# Shaping a minibinder's interface with corrinoid adenosyltransferase

The starting design is a helical minibinder of 65 residues that lays its third helix across a corrinoid adenosyltransferase from Bacillota, while its first helix meets a neighbouring target loop.

Target sequence: MGVMTKTGDHGTTGVSGKRVEKDSLIIETLGVLDELQSSIILVQSENQLDRSTWESLTFDLVRFCSLLAGFEVKDFDALKRIEYLEGEIARCQDVFKGFVYPFDDVRNARLHWLRAIVRRAERQVVRLGKTQELPVGLSVYLNRLSDYVFTRMEFPMK

Starting binder: MSEAEKLAREAARRSNKGDIKGAEAVLEKAKDVPDDDPGRMILRVGLRALQLLKHEAEEAEEEEQ

Predicted starting complex, target first:
């Protein structure tokens, strides 16, 4: 927290600006992915969906973040994880019957909210990718994850 | 480069060579990094990376028993 003064622009000594720009984009991206991980945990813990599946999605994101931070990971094939998501989406074709806002179903409302978080993370990752190489499959994974989250919404009576 | 980023980079280097305990020791020093260090998120990522590696190692040991 600080107050920018106007006196530094024209010959009074300024504070030379710190060069934080080159590192801040990756830090922002890691923060958004961290929020996504926490959001997945919240939705799973509140709704008792499929513990093993949602845990594996969180671990996928840990691995992507680890790669962004320079850690090697083992036994991680992002393309196979994308194929898994694509398969799950395909199995749910008959549930896509148009656009519905889930005003009356807190579970679906949380999934709708989570999908928005995934989409924001995808935009941030695309932005990072304009300035550096990304881990293989990261942006595609997030794109598929948003669709996968949508397929988890249910539209029957309780 | 911030102190948090230097520590996280060193932890990654050690982890990548298989020195998990050394990587943990490096991240333990991160407790002294100021709360407003702009790179603190990368330390959090490093901790999660090591936790996942340990979790996977523990599962492998349980399967042997």

Every structure and effect described here comes from computational prediction, not measurement. Target residues are labelled as such, and all others belong to the binder.

Along helix 3, M41, I42 and V45 gather around target L30, and L52 rests against target F59, V62 and R63. R44 and R48 form salt bridges with target D34, as E56 does with target R63. In the target loop, F71 is surrounded by binder A49 and by A12, S15 and N16 of helix 1. This is the first working design, the best so far, against which a trial is judged.

## Trial 1: E5->N, I42->V, L52->P

The predicted effect of these mutations on binding, judged against the working design, is a large reduction. Proline gives up the leucine's contacts with target F59, V62 and R63, and may distort helix 3. The shorter V42 keeps target L30 but loses target A69, while N5 only grazes target D23. The R44 and E56 salt bridges also disappear.

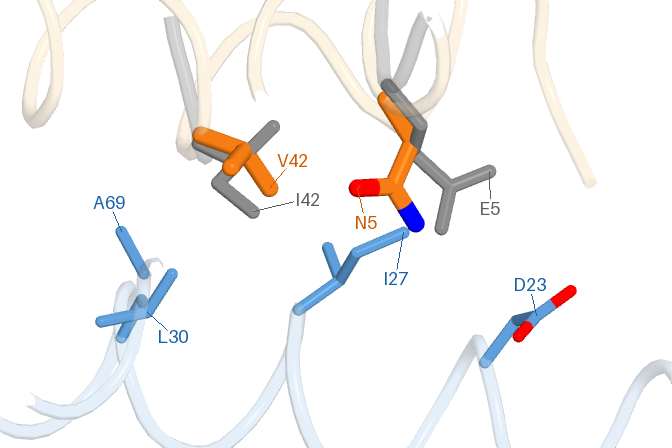
I42->V and E5->N near target D23, I27, L30 and A69, with old side chains gray, new ones orange and target residues blue. Each close-up shows one of several predicted models, with close polar atoms joined by dashes; the text goes by what most predictions agree on, which may be fewer bonds.

## Trial 2: A12->K, A49->Y

For this variant, predicted affinity relative to the working design falls. K12 stays against target F71 and hydrogen-bonds to the backbone of target A69. Y49 trades target F71 for target V62, S66 and V73. However, N16 loses its hold on target G70 and F71, which may offset these gains.

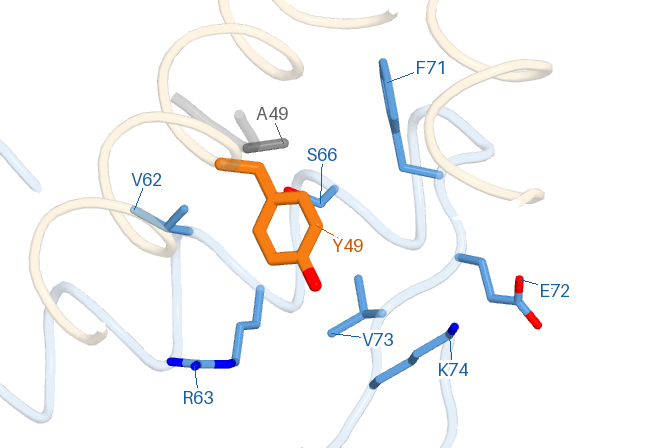
A49->Y among target V62, S66, F71 and V73.

## Trial 3: A8->K, V45->A, A49->G

All told, this variant is expected to bind the target more weakly. K8 on helix 1 reaches target F71, but A45 loses target L30, and G49 leaves target F71. Smaller side chains probably leave the middle of helix 3 underpacked, and glycine may also loosen the helix.

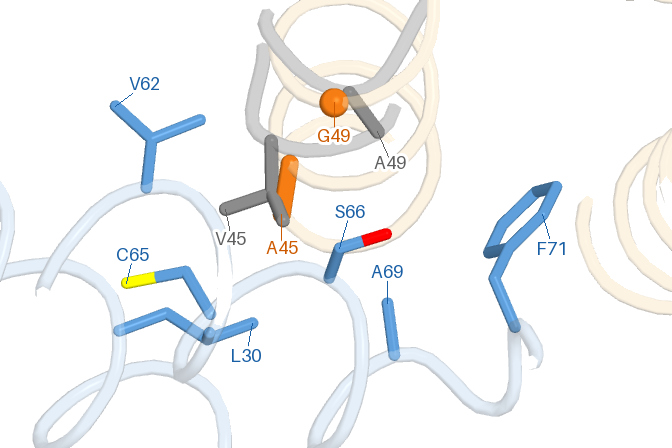
V45->A and A49->G opposite target L30, C65, S66 and F71.

## Trial 4: A12->I, R44->L, A49->V

Carrying these mutations, the binder falls far short of the working design in modelled binding. L44 still touches target D34 but has no charge to pair with it. I12 keeps target F71, whereas V49, S15 and N16 lose that ring as R9 and V45 meet it. Either the missing salt bridge or the rearranged loop contacts could be responsible.

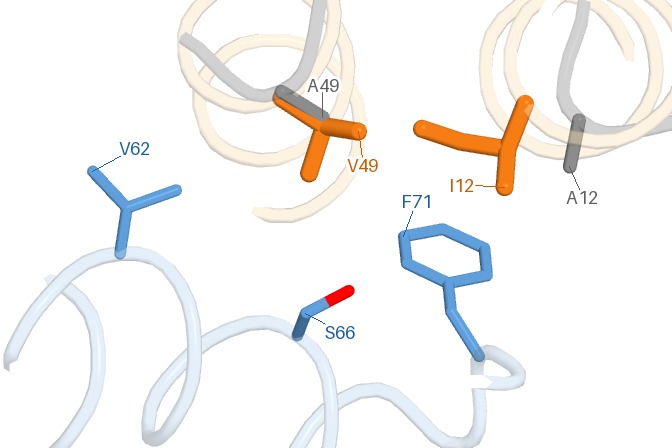
A12->I and A49->V near target V62, S66 and F71, with the old binder laid onto the new pose.

## Trial 5: E5->K, N16->M, A49->K

Predicted engagement of the target by this variant wanes. M16 lies against target E72 and K74 but cannot reproduce asparagine's hydrogen bonds to the loop backbone. K49 supplies its own bond to the backbone of target E72, apparently without making up the difference. K5 finds no lasting partner.

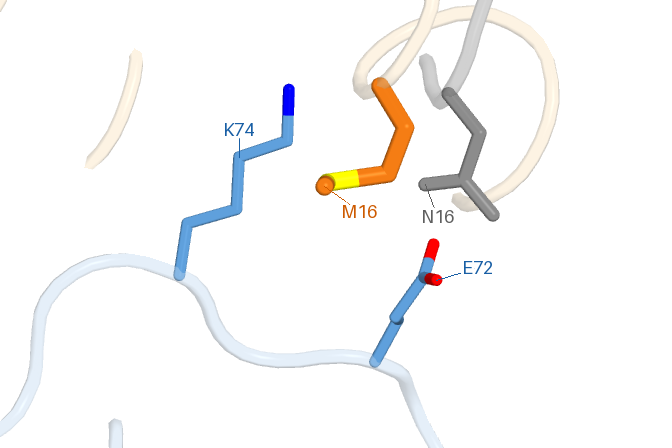
N16->M beside target E72 and K74, with the old binder superposed on the new pose.

## Trial 6: E5->K, A49->L

Introduced into the binder, these mutations compromise computed affinity. L49 keeps target F71 and adds target V62 and S66, while K5 only brushes target A69. S15 and N16 both part from target F71, suggesting that the added packing on helix 3 comes here at the expense of helix 1.

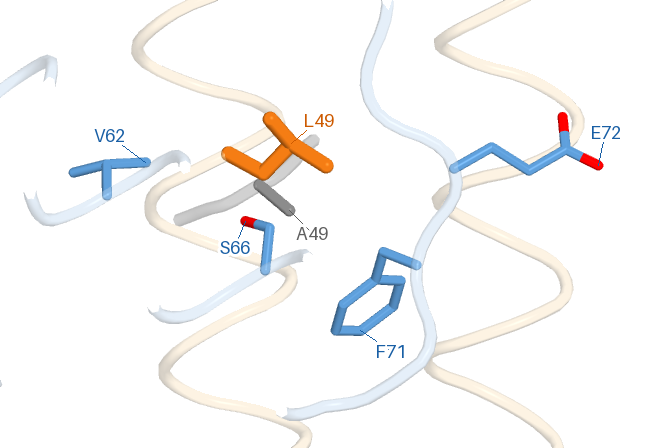
A49->L with target V62, S66, F71 and E72.

## Trial 7: A49->F, L53->Q

The effect of this pair on predicted binding is roughly neutral. F49 retains target F71 and extends to target S66 and V73, while Q53 drops a marginal contact with target K74. An aromatic ring thus seems to fit at position 49 without displacing helix 1, but the working design stays as it is.

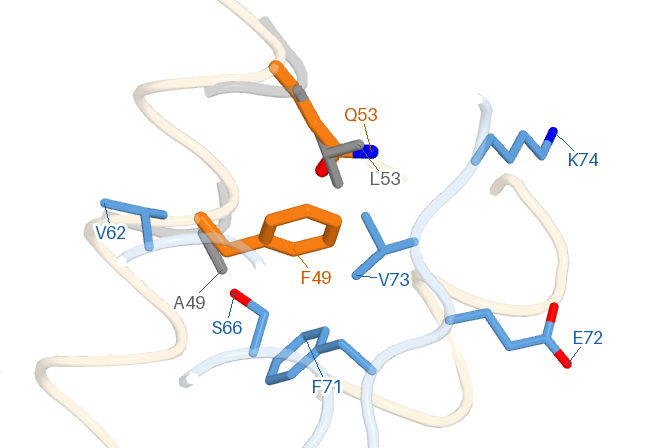
A49->F and L53->Q near target S66, F71, V73 and K74.

## Trial 8: R44->F, L50->F

For this variant, modelled affinity drops. F44 scarcely reaches target D34, where arginine forms a salt bridge, and F50 loses the leucine's faint contact with target F71. S15 and N16 also slip off that ring. A nonpolar side chain facing a carboxylate is a plausible part of the cost.

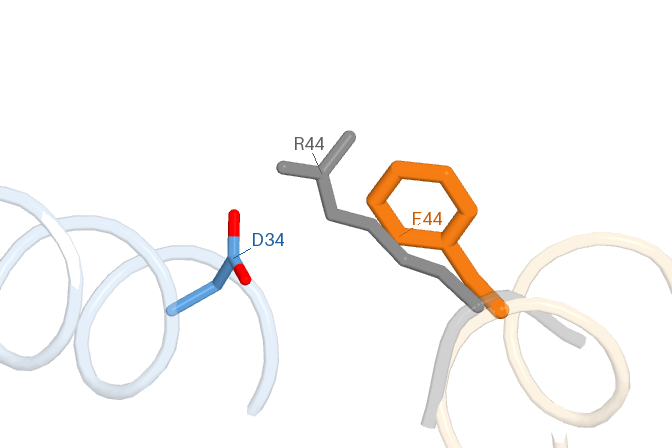
R44->F beside target D34.

## Trial 9: E5->D, P38->L, A49->S

Taken together, these mutations are predicted to make binding much weaker. L38, in the loop before helix 3, gains packing with target D23, I26 and I27, and D5 makes no stable contact. S49 exchanges target F71 for a hydrogen bond to target S66. The contacts do not readily explain so large a loss; removing proline's rigidity may contribute.

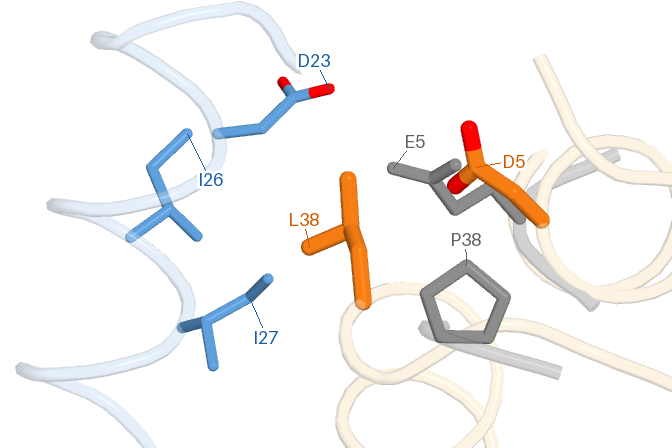
P38->L and E5->D near target D23, I26 and I27, with the old binder overlaid on the new pose.

## Trial 10: S15->T, R48->K, A49->Y

With these mutations, the binder outperforms the working design in predicted binding. K48 preserves the salt bridge to target D34 and the hydrogen bond to target Q37, and adds packing against target V62. Y49 lies on target S66 and V73 and hydrogen-bonds to the backbone of target K74. The pose shifts: T15 and N16 leave target F71, I42 meets it, and R9 bonds to the backbone of target A69.

The same tyrosine accompanies a loss in trial 2, so the mutations made with it evidently matter. All three changes enter the working design.

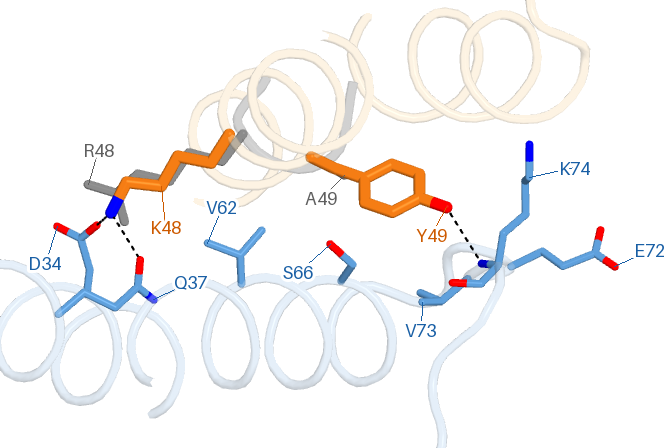
A49->Y and R48->K with target D34, Q37, V62, S66, V73 and K74.

## Trial 11: E5->R, N16->D, R44->M

Modelled engagement of the target declines sharply from that of the new working design. D16 places a negative charge near target E72, whose backbone the asparagine hydrogen-bonds, and M44 abandons target D34. R5 stays clear of the target. Added repulsion and lost attraction probably compound each other.

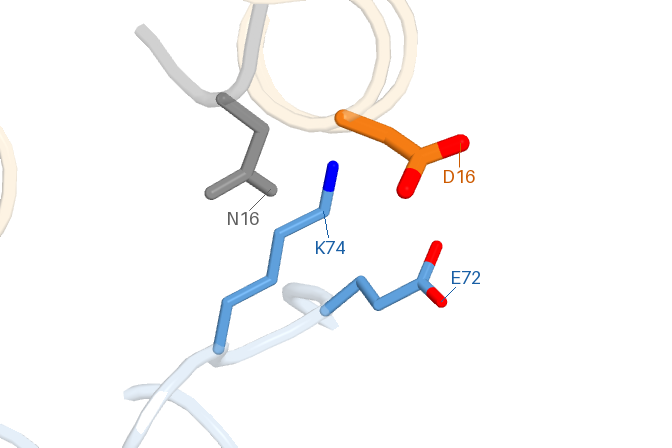
N16->D next to target E72 and K74.

## Trial 12: A8->M, K48->H

Once introduced, these mutations severely compromise predicted affinity. Histidine, shorter than lysine and usually uncharged, only skims target D34, Q37 and V62. M8 gains target F71, but R9 loses its bond to target A69. Since arginine and lysine both serve at position 48, reach and positive charge seem to matter there.

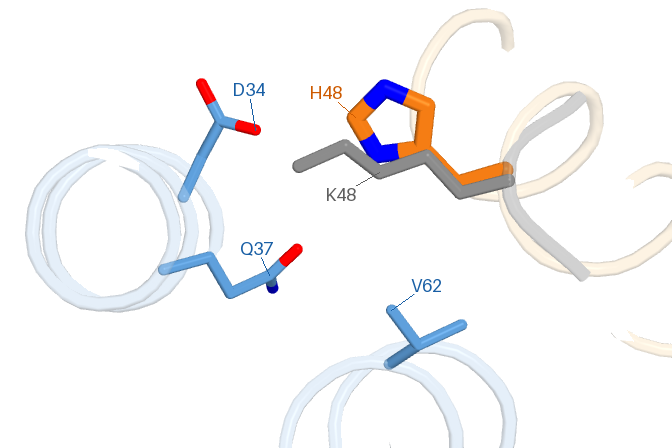
K48->H facing target D34, Q37 and V62.

## Trial 13: A8->V, V45->L

The computed effect of these mutations on binding is a steep reduction. V8 gains target F71, while L45 keeps target L30 and C65 but loses target S66 and F71. Nearby I42, R44 and K48 also shed packing, suggesting that leucine fits the valine's space poorly and unsettles its neighbours.

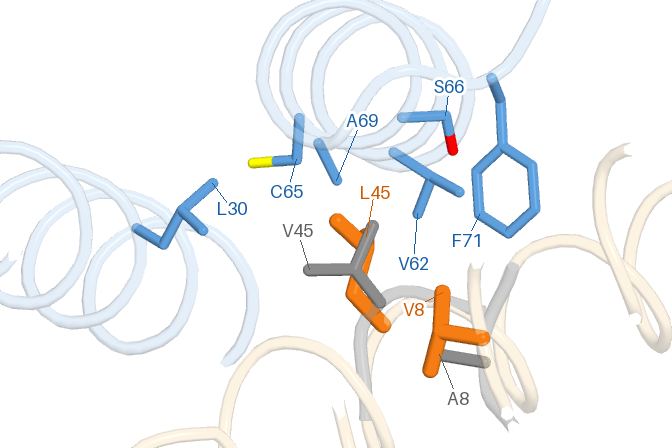
V45->L and A8->V with target L30, C65, S66 and F71.

## Trial 14: I42->M, L52->E

For this variant, expected affinity falls. M42 keeps target I27 but exchanges target A69 and F71 for target L30, and the pose shifts. Of the leucine's partners, E52 retains only target F59, forming no salt bridge with target R63. That patch appears to prefer a hydrophobic side chain.

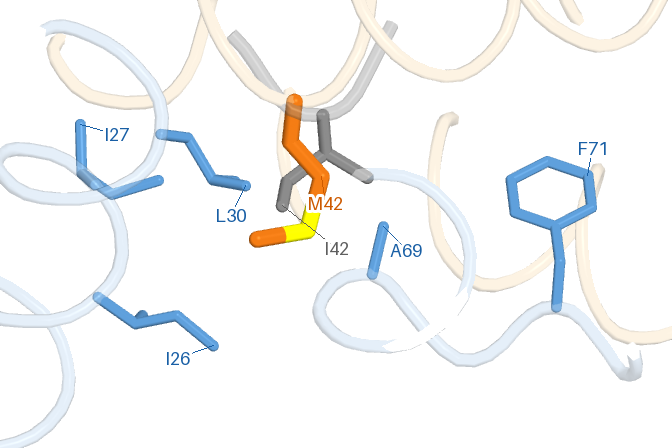
I42->M among target I27, L30, A69 and F71.

## Trial 15: R44->W, V45->F

Overall, this variant binds more weakly in the prediction. W44 offers target D34 a hydrogen bond in place of a salt bridge. F45 keeps target L30 and C65 but leaves target S66 and F71 for the polar target residues D34 and Q37, probably poor company for a phenyl ring.

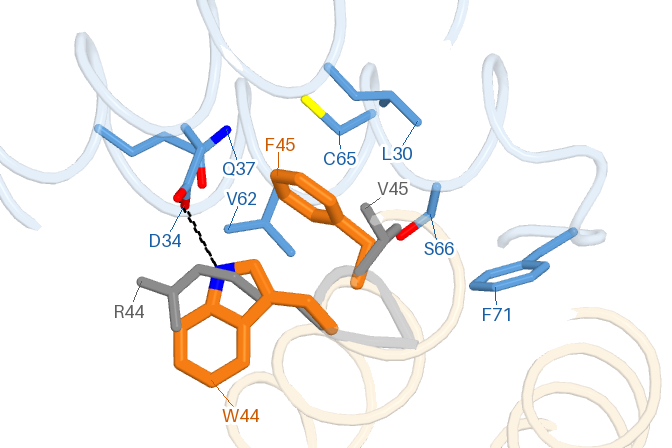
V45->F and R44->W near target L30, D34, Q37 and C65.

## Trial 16: S2->T, R14->K, L43->F

The binder carrying these mutations underperforms the working design in computed binding. The positions lie in the opening loop, helix 1 and helix 3, respectively, and none holds a contact with the target before or after. The contacts therefore leave this result unexplained.

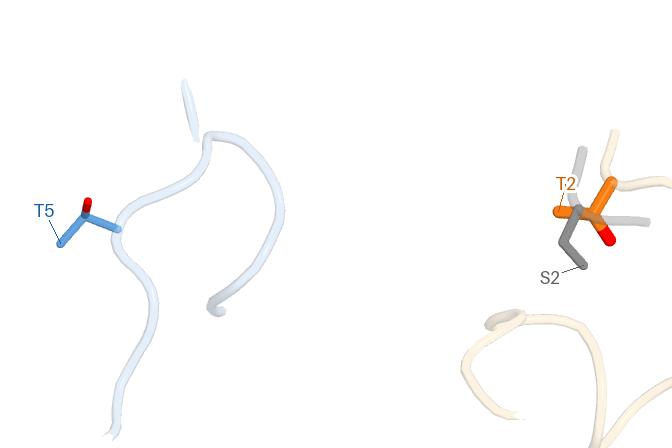
Binder S2->T shown with target T5.

## Trial 17: V45->A, E56->L

Engagement of the target by this variant is predicted to weaken. A45 retains target C65 but loses target L30, S66 and F71, echoing trial 3. L56 cannot form the salt bridge with target R63, and Y49 loses its bond to target K74. Lost packing and lost charge pairing may both contribute.

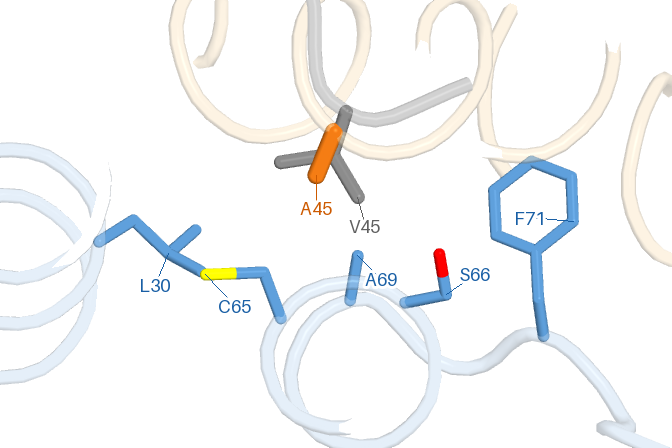
V45->A opposite target L30, C65, S66 and F71.

## Trial 18: G46->M, L50->V

Introduced into helix 3, these mutations improve predicted affinity. M46 settles against target F71, which glycine hardly reaches, while position 50 remains off the interface. Y49 gains target V62 and N16 packs against target E72, although their hydrogen bonds to the target backbone lapse. Flexible, nonpolar methionine against an aromatic ring is a likely source of the gain, but it is not tested alone. Both mutations are kept.

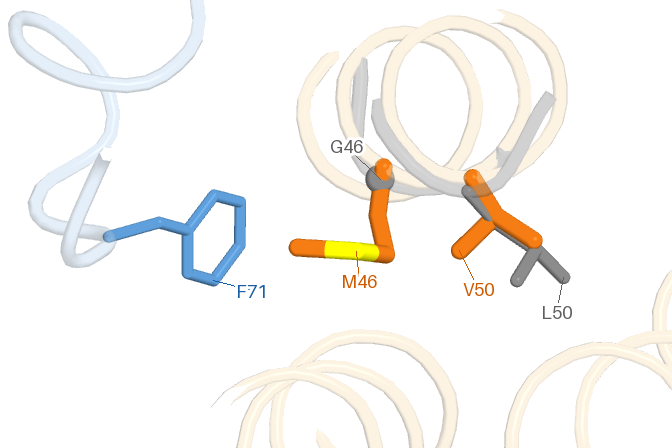
G46->M and L50->V with target F71.

## The final design and what the target favors

The best design overall combines S15->T, G46->M, R48->K, A49->Y and L50->V. Its interface is confidently modelled, and its predicted binding is far better than that of the starting design.

Final binder: MSEAEKLAREAARRTNKGDIKGAEAVLEKAKDVPDDDPGRMILRVMLKYVQLLKHEAEEAEEEEQ

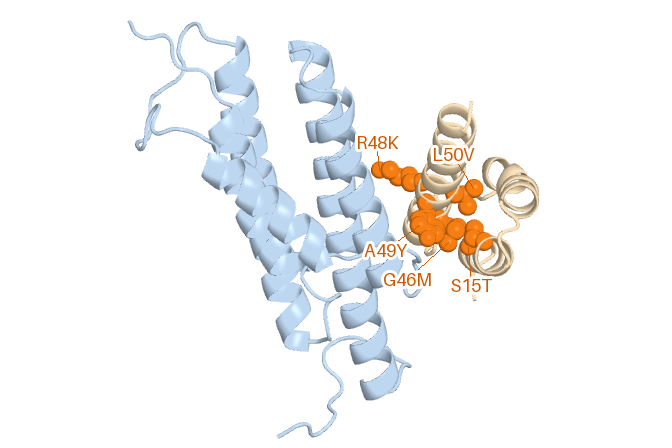
The final complex, with the target pale blue, the binder pale orange and side chains that differ from the start as orange spheres.

Because the mutations come in groups, preferences at single positions are inferences. The predictions favor a closely fitted hydrophobic face on helix 3: M41 and I42 near target I27, a compact valine at 45 against target L30 and C65, methionine at 46 on target F71, and leucine at 52 against target F59 and V62. Position 49 accommodates an aromatic ring over target S66 and V73, with tyrosine faring best alongside T15 and K48.

They also favor complementary charges around that face: long, positive side chains at 44 and 48 for target D34, and glutamate at 56 for target R63. On helix 1, a small A12 and a neutral, polar N16 suit the target loop.

The predictions argue against removing those charges, shrinking or enlarging V45, placing proline or glutamate at 52, or bringing an acidic side chain near target E72. Extra packing from positions 8 or 38 does not rescue variants that also give up central contacts on helix 3.